# Shaping a minibinder for an Alicyclobacillus copper A domain

The surface this binder covers spans strands, neighbouring loops and a short helical stretch. It belongs to the target, a cytochrome oxidase subunit II copper A binding domain-containing protein from Alicyclobacillus.

Target sequence: MPRGGTWLALAGAAVLSAGCGAQGGGGTPADQVPKDAQVVHVTATDWKWQLDRTSVQAGRPVDFVVQSKEGTHGFSIVGTNISQAVTAGDAPVHVVWTPEHPGRYVIRCDIFCGAGHDDMFTSITVTP

Starting minibinder, 68 residues: MPPLTPEEEEKFARLFRQYVREEGKEDEDSFAQYLVRRLPDEETDRLLPEMNRMFREHPGYLERLARQ

In silico complex, binder last:
């Protein structure tokens, strides 16, 4: 790559905003996730949300890496516009969120997923 | 999941009418946000499953309730 072009062409990595086609499941392409994001791995089973951390800081991006091991579930955060389907067997989906206000946020399932659907909740704490 | 008592059901219905009156909205996600914002965590934990069940099992019921 030309010298200036190389640095812009790491923008070629931006080509792989390959992500432009790889939005299977409707999330954020992995190469467009902010590098400083607070990563939270989220696993759906029948009928639980399992998170690998229970708190994040307000004002900084969060990267929810959401997958299902069983069934199809809707990852949703009450009080936000976040809603993302995840299906067992699909690649994990990145859901990027920057919470502005501290507090408890409830994560629920918004797609009917069977017998445990109505009780399928967890929460994450947003700290100052 | 234990069922709500009649008193809890009346409170749930009253909260939904109040929510519609105050917010001008009738949708499930907005109602869930309303509950989380106004009630203690333990009370929202008890009511959110009921909300999910009512929206799923009785489509249109909450909208009809709001018109009363």
């Amino acid at each position: 790559m030309p010298r200036g072009g190389t640095w812009l062409a790491l923008a070629g990595a931006a080509v792989l905003s390959a992500g432009c086609g790889a939005q299977g499941g409707g999330g954020t392409p992995a190469d467009q996730v902010p590098k400083d994001a607070q990563v939270v791995h989220v696993t759906a089973t029948d009928w639980k949300w399992q998170l690998d951390r229970t708190s994040v800081q307000a004002g900084r991006p969060v990267d929810f890496v959401v997958q299902s091991k069983e069934g199809t579930h809707g990852f949703s955060i009450v009080g936000t516009n976040i809603s993302q389907a995840v299906t067992a067997g699909d690649a994990p989906v990145h859901v990027v969120w920057t919470p502005e206000h501290p507090g408890r946020y409830v994560i629920r399932c918004d797609i009917f997923c069977g017998a445990g659907h109505d009780d399928m909740f967890t929460s994450i704490t947003v700290t100052p | 999941m234990p069922p709500l008592t009649p008193e809890e059901e009346e409170k749930f219905a009253r909260l939904f009418r109040q929510y519609v009156r105050e917010e001008g909205k009738e949708d499930e996600d907005s109602f869930a946000q309303y509950l989380v914002r106004r009630l203690p965590d333990e009370e929202t934990d008890r009511l959110l499953p009921e909300m999910n069940r009512m929206f799923r099992e009785h489509p249109g019921y909450l909208e009809r309730l709001a018109r009363q």

All structures and changes in binding described here are computed, and none has been checked by measurement. Each step makes one or more replacements in the best design so far and is compared with it.

## Helix 4 and the contact face of helix 3

The binder's G60, in helix 4, has no lasting contact with the target. Where does G60E stand relative to the starting design?

Ahead in predicted binding, so it is kept. E60 makes no lasting contact either, though the binder's V36 now rests against the target's V106. Glutamate suits a helix better than glycine does, so the benefit may come from a steadier fold.

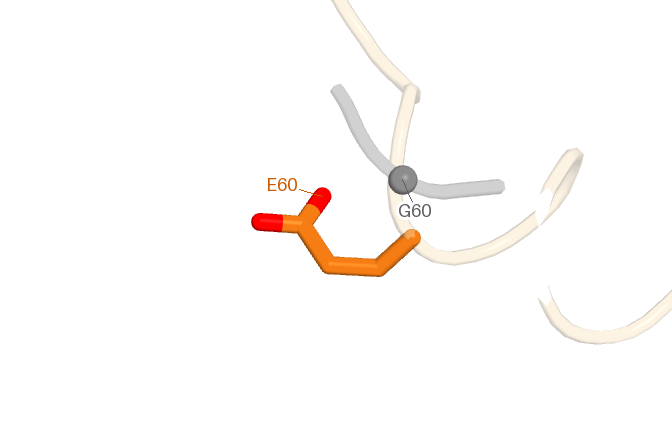
G60E, with no target residue near enough to draw; in the close-ups, old side chains are gray, new ones orange and target residues blue. In every panel, a dashed line is a polar contact in that particular model; the text counts only contacts that most of the models share.

N52, in binder helix 3, hydrogen-bonds to the target's R108 and to the backbone of D118, and lies against D118. Does N52F send binding up, down or nowhere?

Up, by a large predicted margin, and it carries forward. F52 fits against the target's R108, D118 and F121. Burying a ring among these side chains probably outweighs the lost hydrogen bonds. The gain comes even though the binder's D29 loses its salt bridge to R108, and its A32 and V36 ease away from the target's V78 and V106.

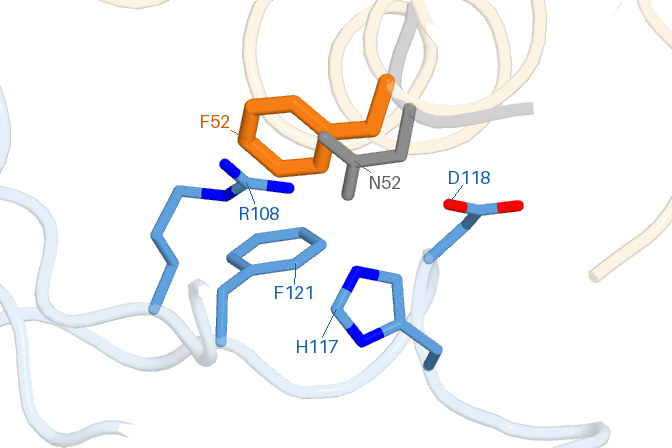
N52F with the target's R108, H117, D118 and F121.

The binder's D45, on the same helix, forms a salt bridge with the target's R104 and touches F121. Is D45V likely to hurt the interaction?

Yes, it is predicted to hurt badly, so D45 stays. The variant cannot be placed reliably on the target, leaving its contacts unknown. Valine cannot pair with arginine's charge and is a poor helix former, and either could contribute.

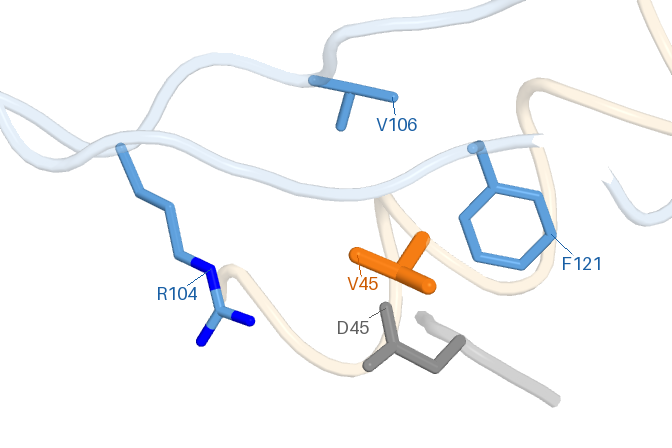
D45V with the target's R104, V106 and F121.

## Facing the target's strands and V78 loop

A32, in binder helix 2, only grazes the target's V78. How would you characterise the effect of A32R?

Very unfavourable: modelled binding suffers greatly, and alanine is retained. No dependable bound arrangement emerges. A long, positive side chain may be hard to accommodate beside the nonpolar V78, on a surface that already carries R108.

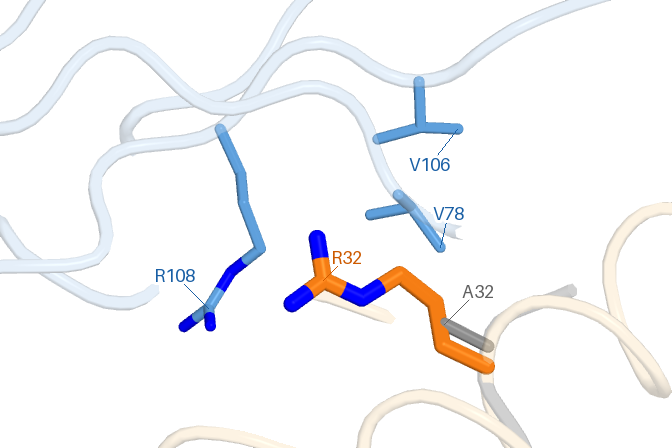
A32R laid onto the earlier design's pose, with the target's V78, V106 and R108.

D41, in binder helix 3, lies against the target's R104 and forms a salt bridge with it. Would D41E make a stronger or weaker binder?

Weaker, by prediction, and it is dropped. E41 still touches R104 but lacks the salt bridge, and the binder's D45 loses contact with the target's F121. Since the charge is unchanged, the extra length of glutamate is the likely problem.

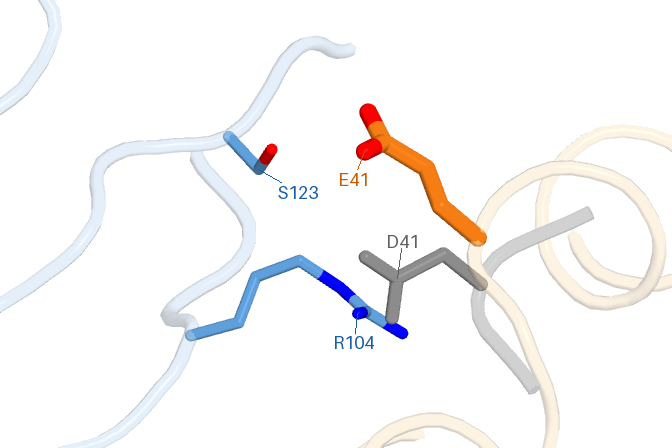
D41E with the target's R104 and S123.

The binder's M1, in a loop, brushes the target's D119; its E28, in helix 2, forms a salt bridge with R108; and its T44, in helix 3, just reaches R104. Where does M1K/E28M/T44F stand against the best design so far?

Far behind in computed binding, so none of these is kept. K1 has no stable contact, M28 only skims R108, and F44 settles on the target's V106. The binder's D29 takes up a salt bridge with R108. Losing the E28 charge pair is a plausible cost, but this step cannot separate the three replacements.

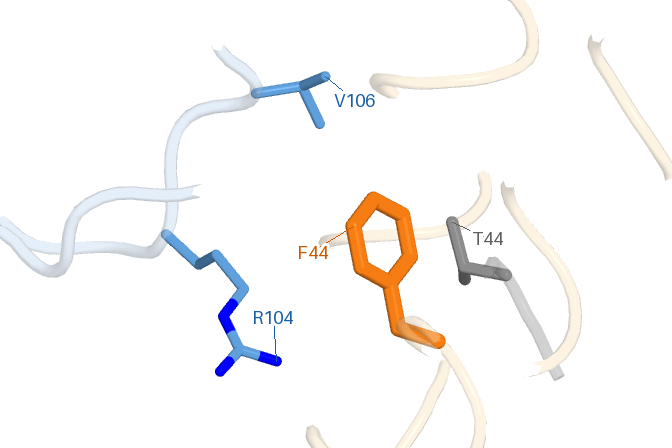
T44F with the target's R104 and V106.

D29, in binder helix 2, rests on the target's V78. With D29W, is binding up, down or flat?

Sharply down in the prediction, and D29 remains. W29 spreads over the target's V78, V106, R108 and F121, but the binder shifts. Its E28 loses the salt bridge to R108, its D45 leaves F121, and its L48 leaves V106. The bulky ring seems to win its own contacts by displacing those of other residues.

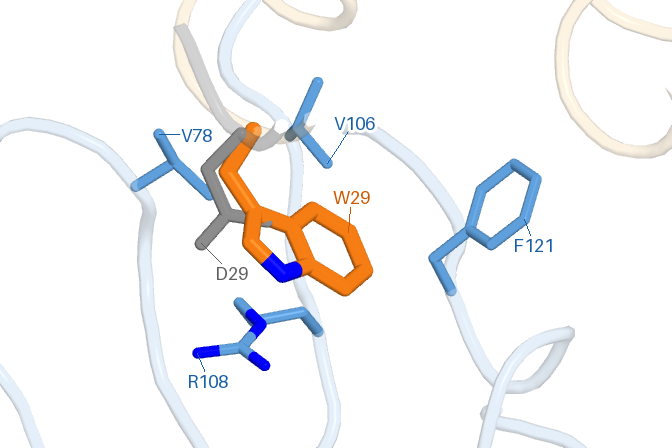
D29W with the target's V78, V106, R108 and F121.

## Helix 3 near the target's D118 and F121

The binder's F52 sits against the target's R108, D118 and F121. Is F52Y likely to harm binding?

Yes, the expected harm is large, and phenylalanine stays. Y52 keeps only the contact with R108. The binder's D45 and L48 come off F121, and its P49 comes off the target's D119, while its D29 gains a salt bridge to R108 and its R53 meets D118. The added hydroxyl, which needs both room and a polar partner, probably stops the ring from seating as before.

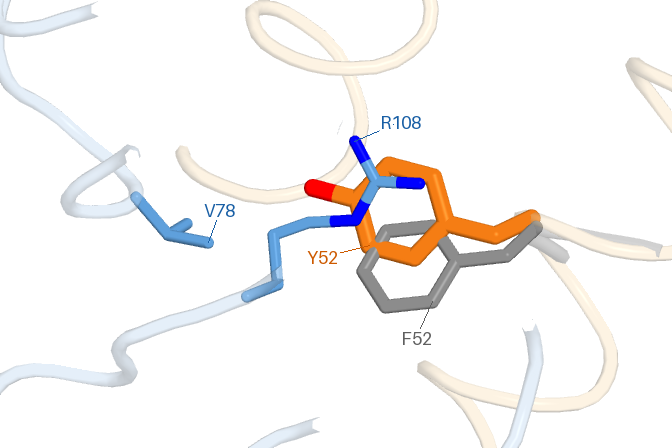
F52Y with the target's V78 and R108.

P49, in binder helix 3, touches the target's D118, D119 and F121. What is the effect of P49D?

Strongly unfavourable for predicted binding, so proline is retained. D49 still reaches F121 but puts a negative charge near D119. The binder's E57 also comes close to the like-charged D118, and its R53 gains contact with that residue. Repulsion from this acidic patch is the likeliest explanation.

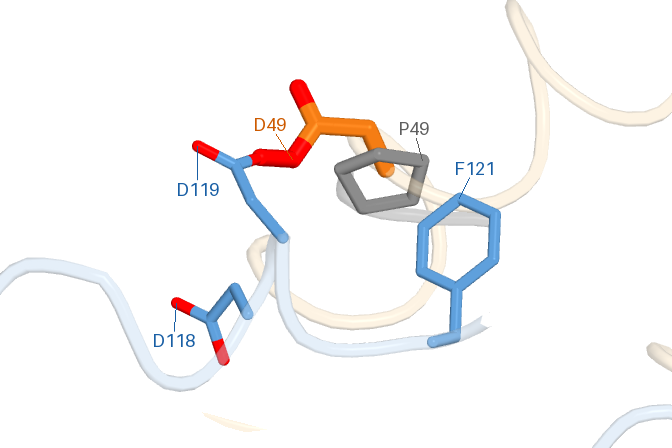
P49D with the target's D118, D119 and F121.

M54, also in binder helix 3, makes no sustained contact with the target. Would you call the M54L variant a stronger or weaker binder?

Stronger, as modelled, and it becomes the best design so far. L54 also stays clear of the target, so the contacts do not explain the gain. Leucine may suit the binder's own fold better.

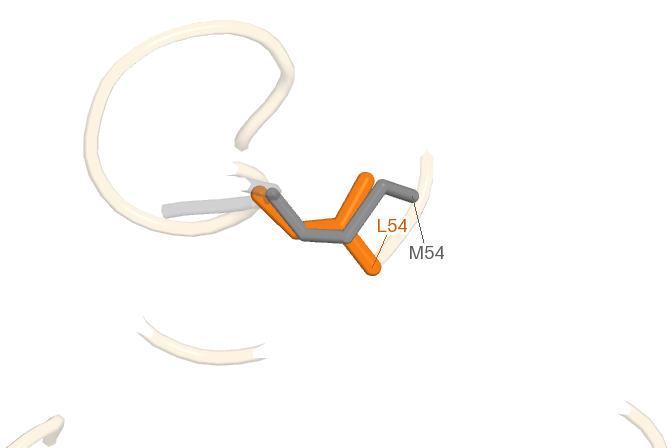
M54L, with no target residue near enough to draw.

## The contact faces of helices 2 and 3

With L54 in place, the binder's D41 still leans on the target's R104 and pairs with its charge. Where does D41E stand in this background?

Behind the best design so far in predicted binding, and it is set aside again. This time E41 keeps both the contact and the salt bridge, so a broken bridge cannot account for both results. Aspartate may offer a better reach or less flexibility, though the contacts do not show it.

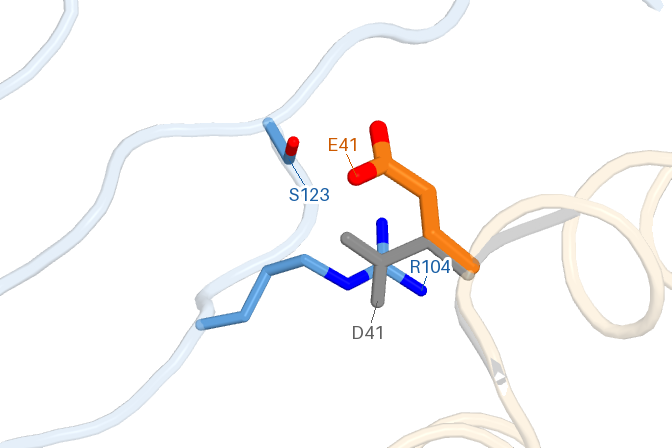
D41E with the target's R104 and S123, the old binder laid onto the new pose.

The binder's E28 forms a salt bridge with the target's R108, its D29 touches V78 and hydrogen-bonds to the G79 backbone, and its F52 lies on R108, D118 and F121. Does E28F/D29K/F52L move binding up or down, or leave it flat?

Far down, according to the calculation, and all three are discarded. No trustworthy complex is predicted. The variant removes acidic groups near R108, adds a positive charge there and gives up the ring at position 52. Any of these could matter, and none can be singled out.

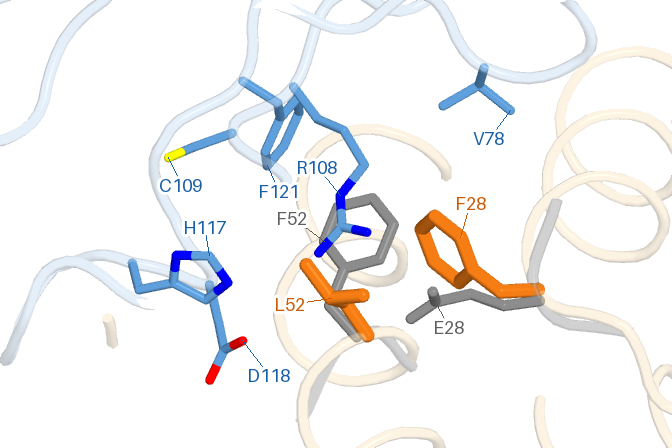
F52L and E28F laid onto the earlier design's pose, with target residues including V78, R108, D118 and F121.

Q33, in binder helix 2, lies against the target's G79. Is Q33L likely to hurt the interaction?

No, predicted binding stays about the same, and the best design so far is unchanged. L33 touches the target's V78 as well as G79. Leucine appears compatible with this loop, but the added contact brings no clear benefit by itself.

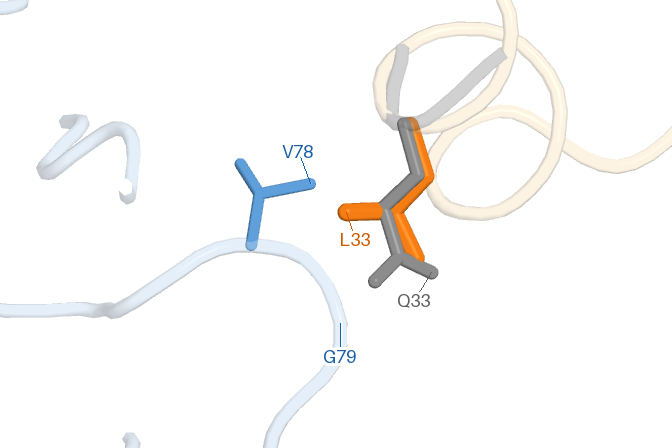
Q33L with the target's V78 and G79.

## The supporting scaffold and its contact helices

L62, in binder helix 4, has no persistent contact with the target. How would you describe the effect of L62Y?

Highly unfavourable for computed binding, so leucine stays. The variant finds no convincing position on the target, and there are no contacts to explain the loss. The larger, more polar tyrosine may disturb the packing that holds the binder's helices together.

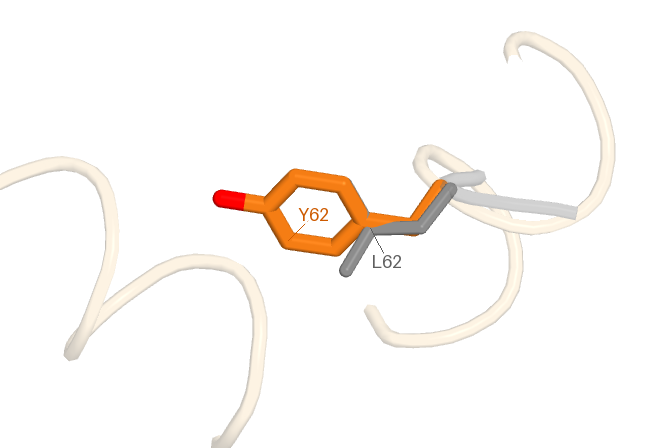
L62Y, with no target residue near enough to draw.

The binder's E9, in helix 1, and H58, in a loop, do not steadily touch the target, while its Q33 meets G79. Would E9K/Q33L/H58D give a stronger or weaker binder?

Stronger, by prediction, and all three carry forward. K9 and D58 remain off the interface, L33 covers the target's V78 and G79, and the binder's M1 gains a backbone hydrogen bond to the target's D119. Because Q33L alone is neutral, the gain probably involves E9K, H58D or the combination.

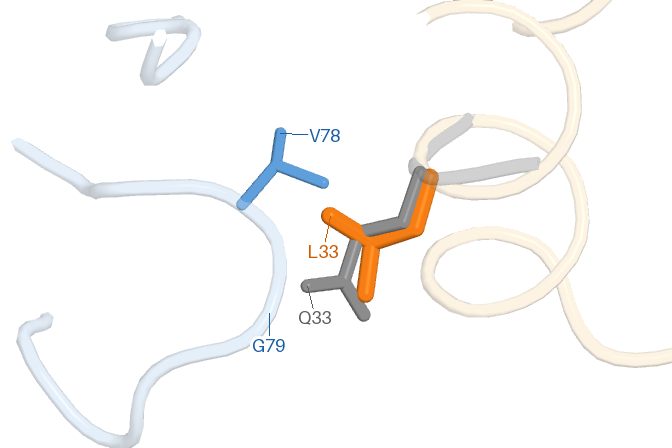
Q33L, as part of E9K/Q33L/H58D, with the target's V78 and G79.

In this updated binder, F52 still nestles against the target's R108, D118 and F121. Where does F52Y now stand relative to the best design so far?

Far behind in modelled binding, so F52 is retained. Y52 hydrogen-bonds to R108 and touches both R108 and D118, but misses F121. The binder also loses the hydrogen bonds from its M1 to D119 and its D29 to G79, along with the contact between its P49 and D118. Neither asparagine nor tyrosine settles on F121 from this position, which suggests that this contact is worth more than a hydrogen bond to R108.

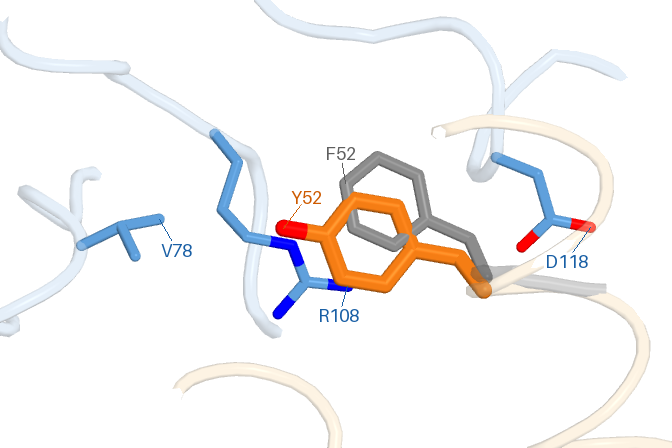
F52Y with the target's V78, R108 and D118.

## The interface as a whole

The best design overall carries E9K/Q33L/N52F/M54L/H58D/G60E. It is predicted to bind far better than the starting design, and its interface is modelled with confidence.

Final sequence: MPPLTPEEKEKFARLFRQYVREEGKEDEDSFALYLVRRLPDEETDRLLPEMFRLFREDPEYLERLARQ

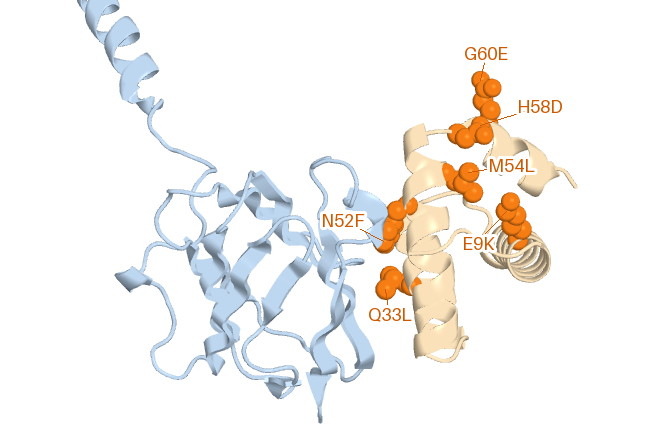
The final complex, with the target pale blue, the binder pale orange and the side chains that differ from the start as orange spheres.

What does this target want from a binder?

The predictions favour a nonpolar centre on helix 3. Phenylalanine at binder position 52, against the target's R108, D118 and F121, gives the largest predicted gain. Beside it, the binder's L48 covers V106 and F121, and its P49 meets D118, D119 and F121.

Around that centre, the favoured designs match the target's charges. Binder aspartates 41 and 45 pair with the target's R104, and fare better than glutamate and valine respectively. The binder's E28 pairs with R108 and its R56 with D118, though neither is tested alone. At the target's V78 and G79, the predictions favour keeping the binder's compact D29 and A32, while position 33 accepts glutamine or leucine. Away from the interface, they prefer leucine at 54 and 62 and glutamate at 60.

They argue against tyrosine at binder position 52 or 62, an acid at 49 beside the target's acidic patch, and large side chains such as tryptophan at 29 or arginine at 32. A new contact is unlikely to improve predicted binding if it pulls helix 3 residues off the target's F121.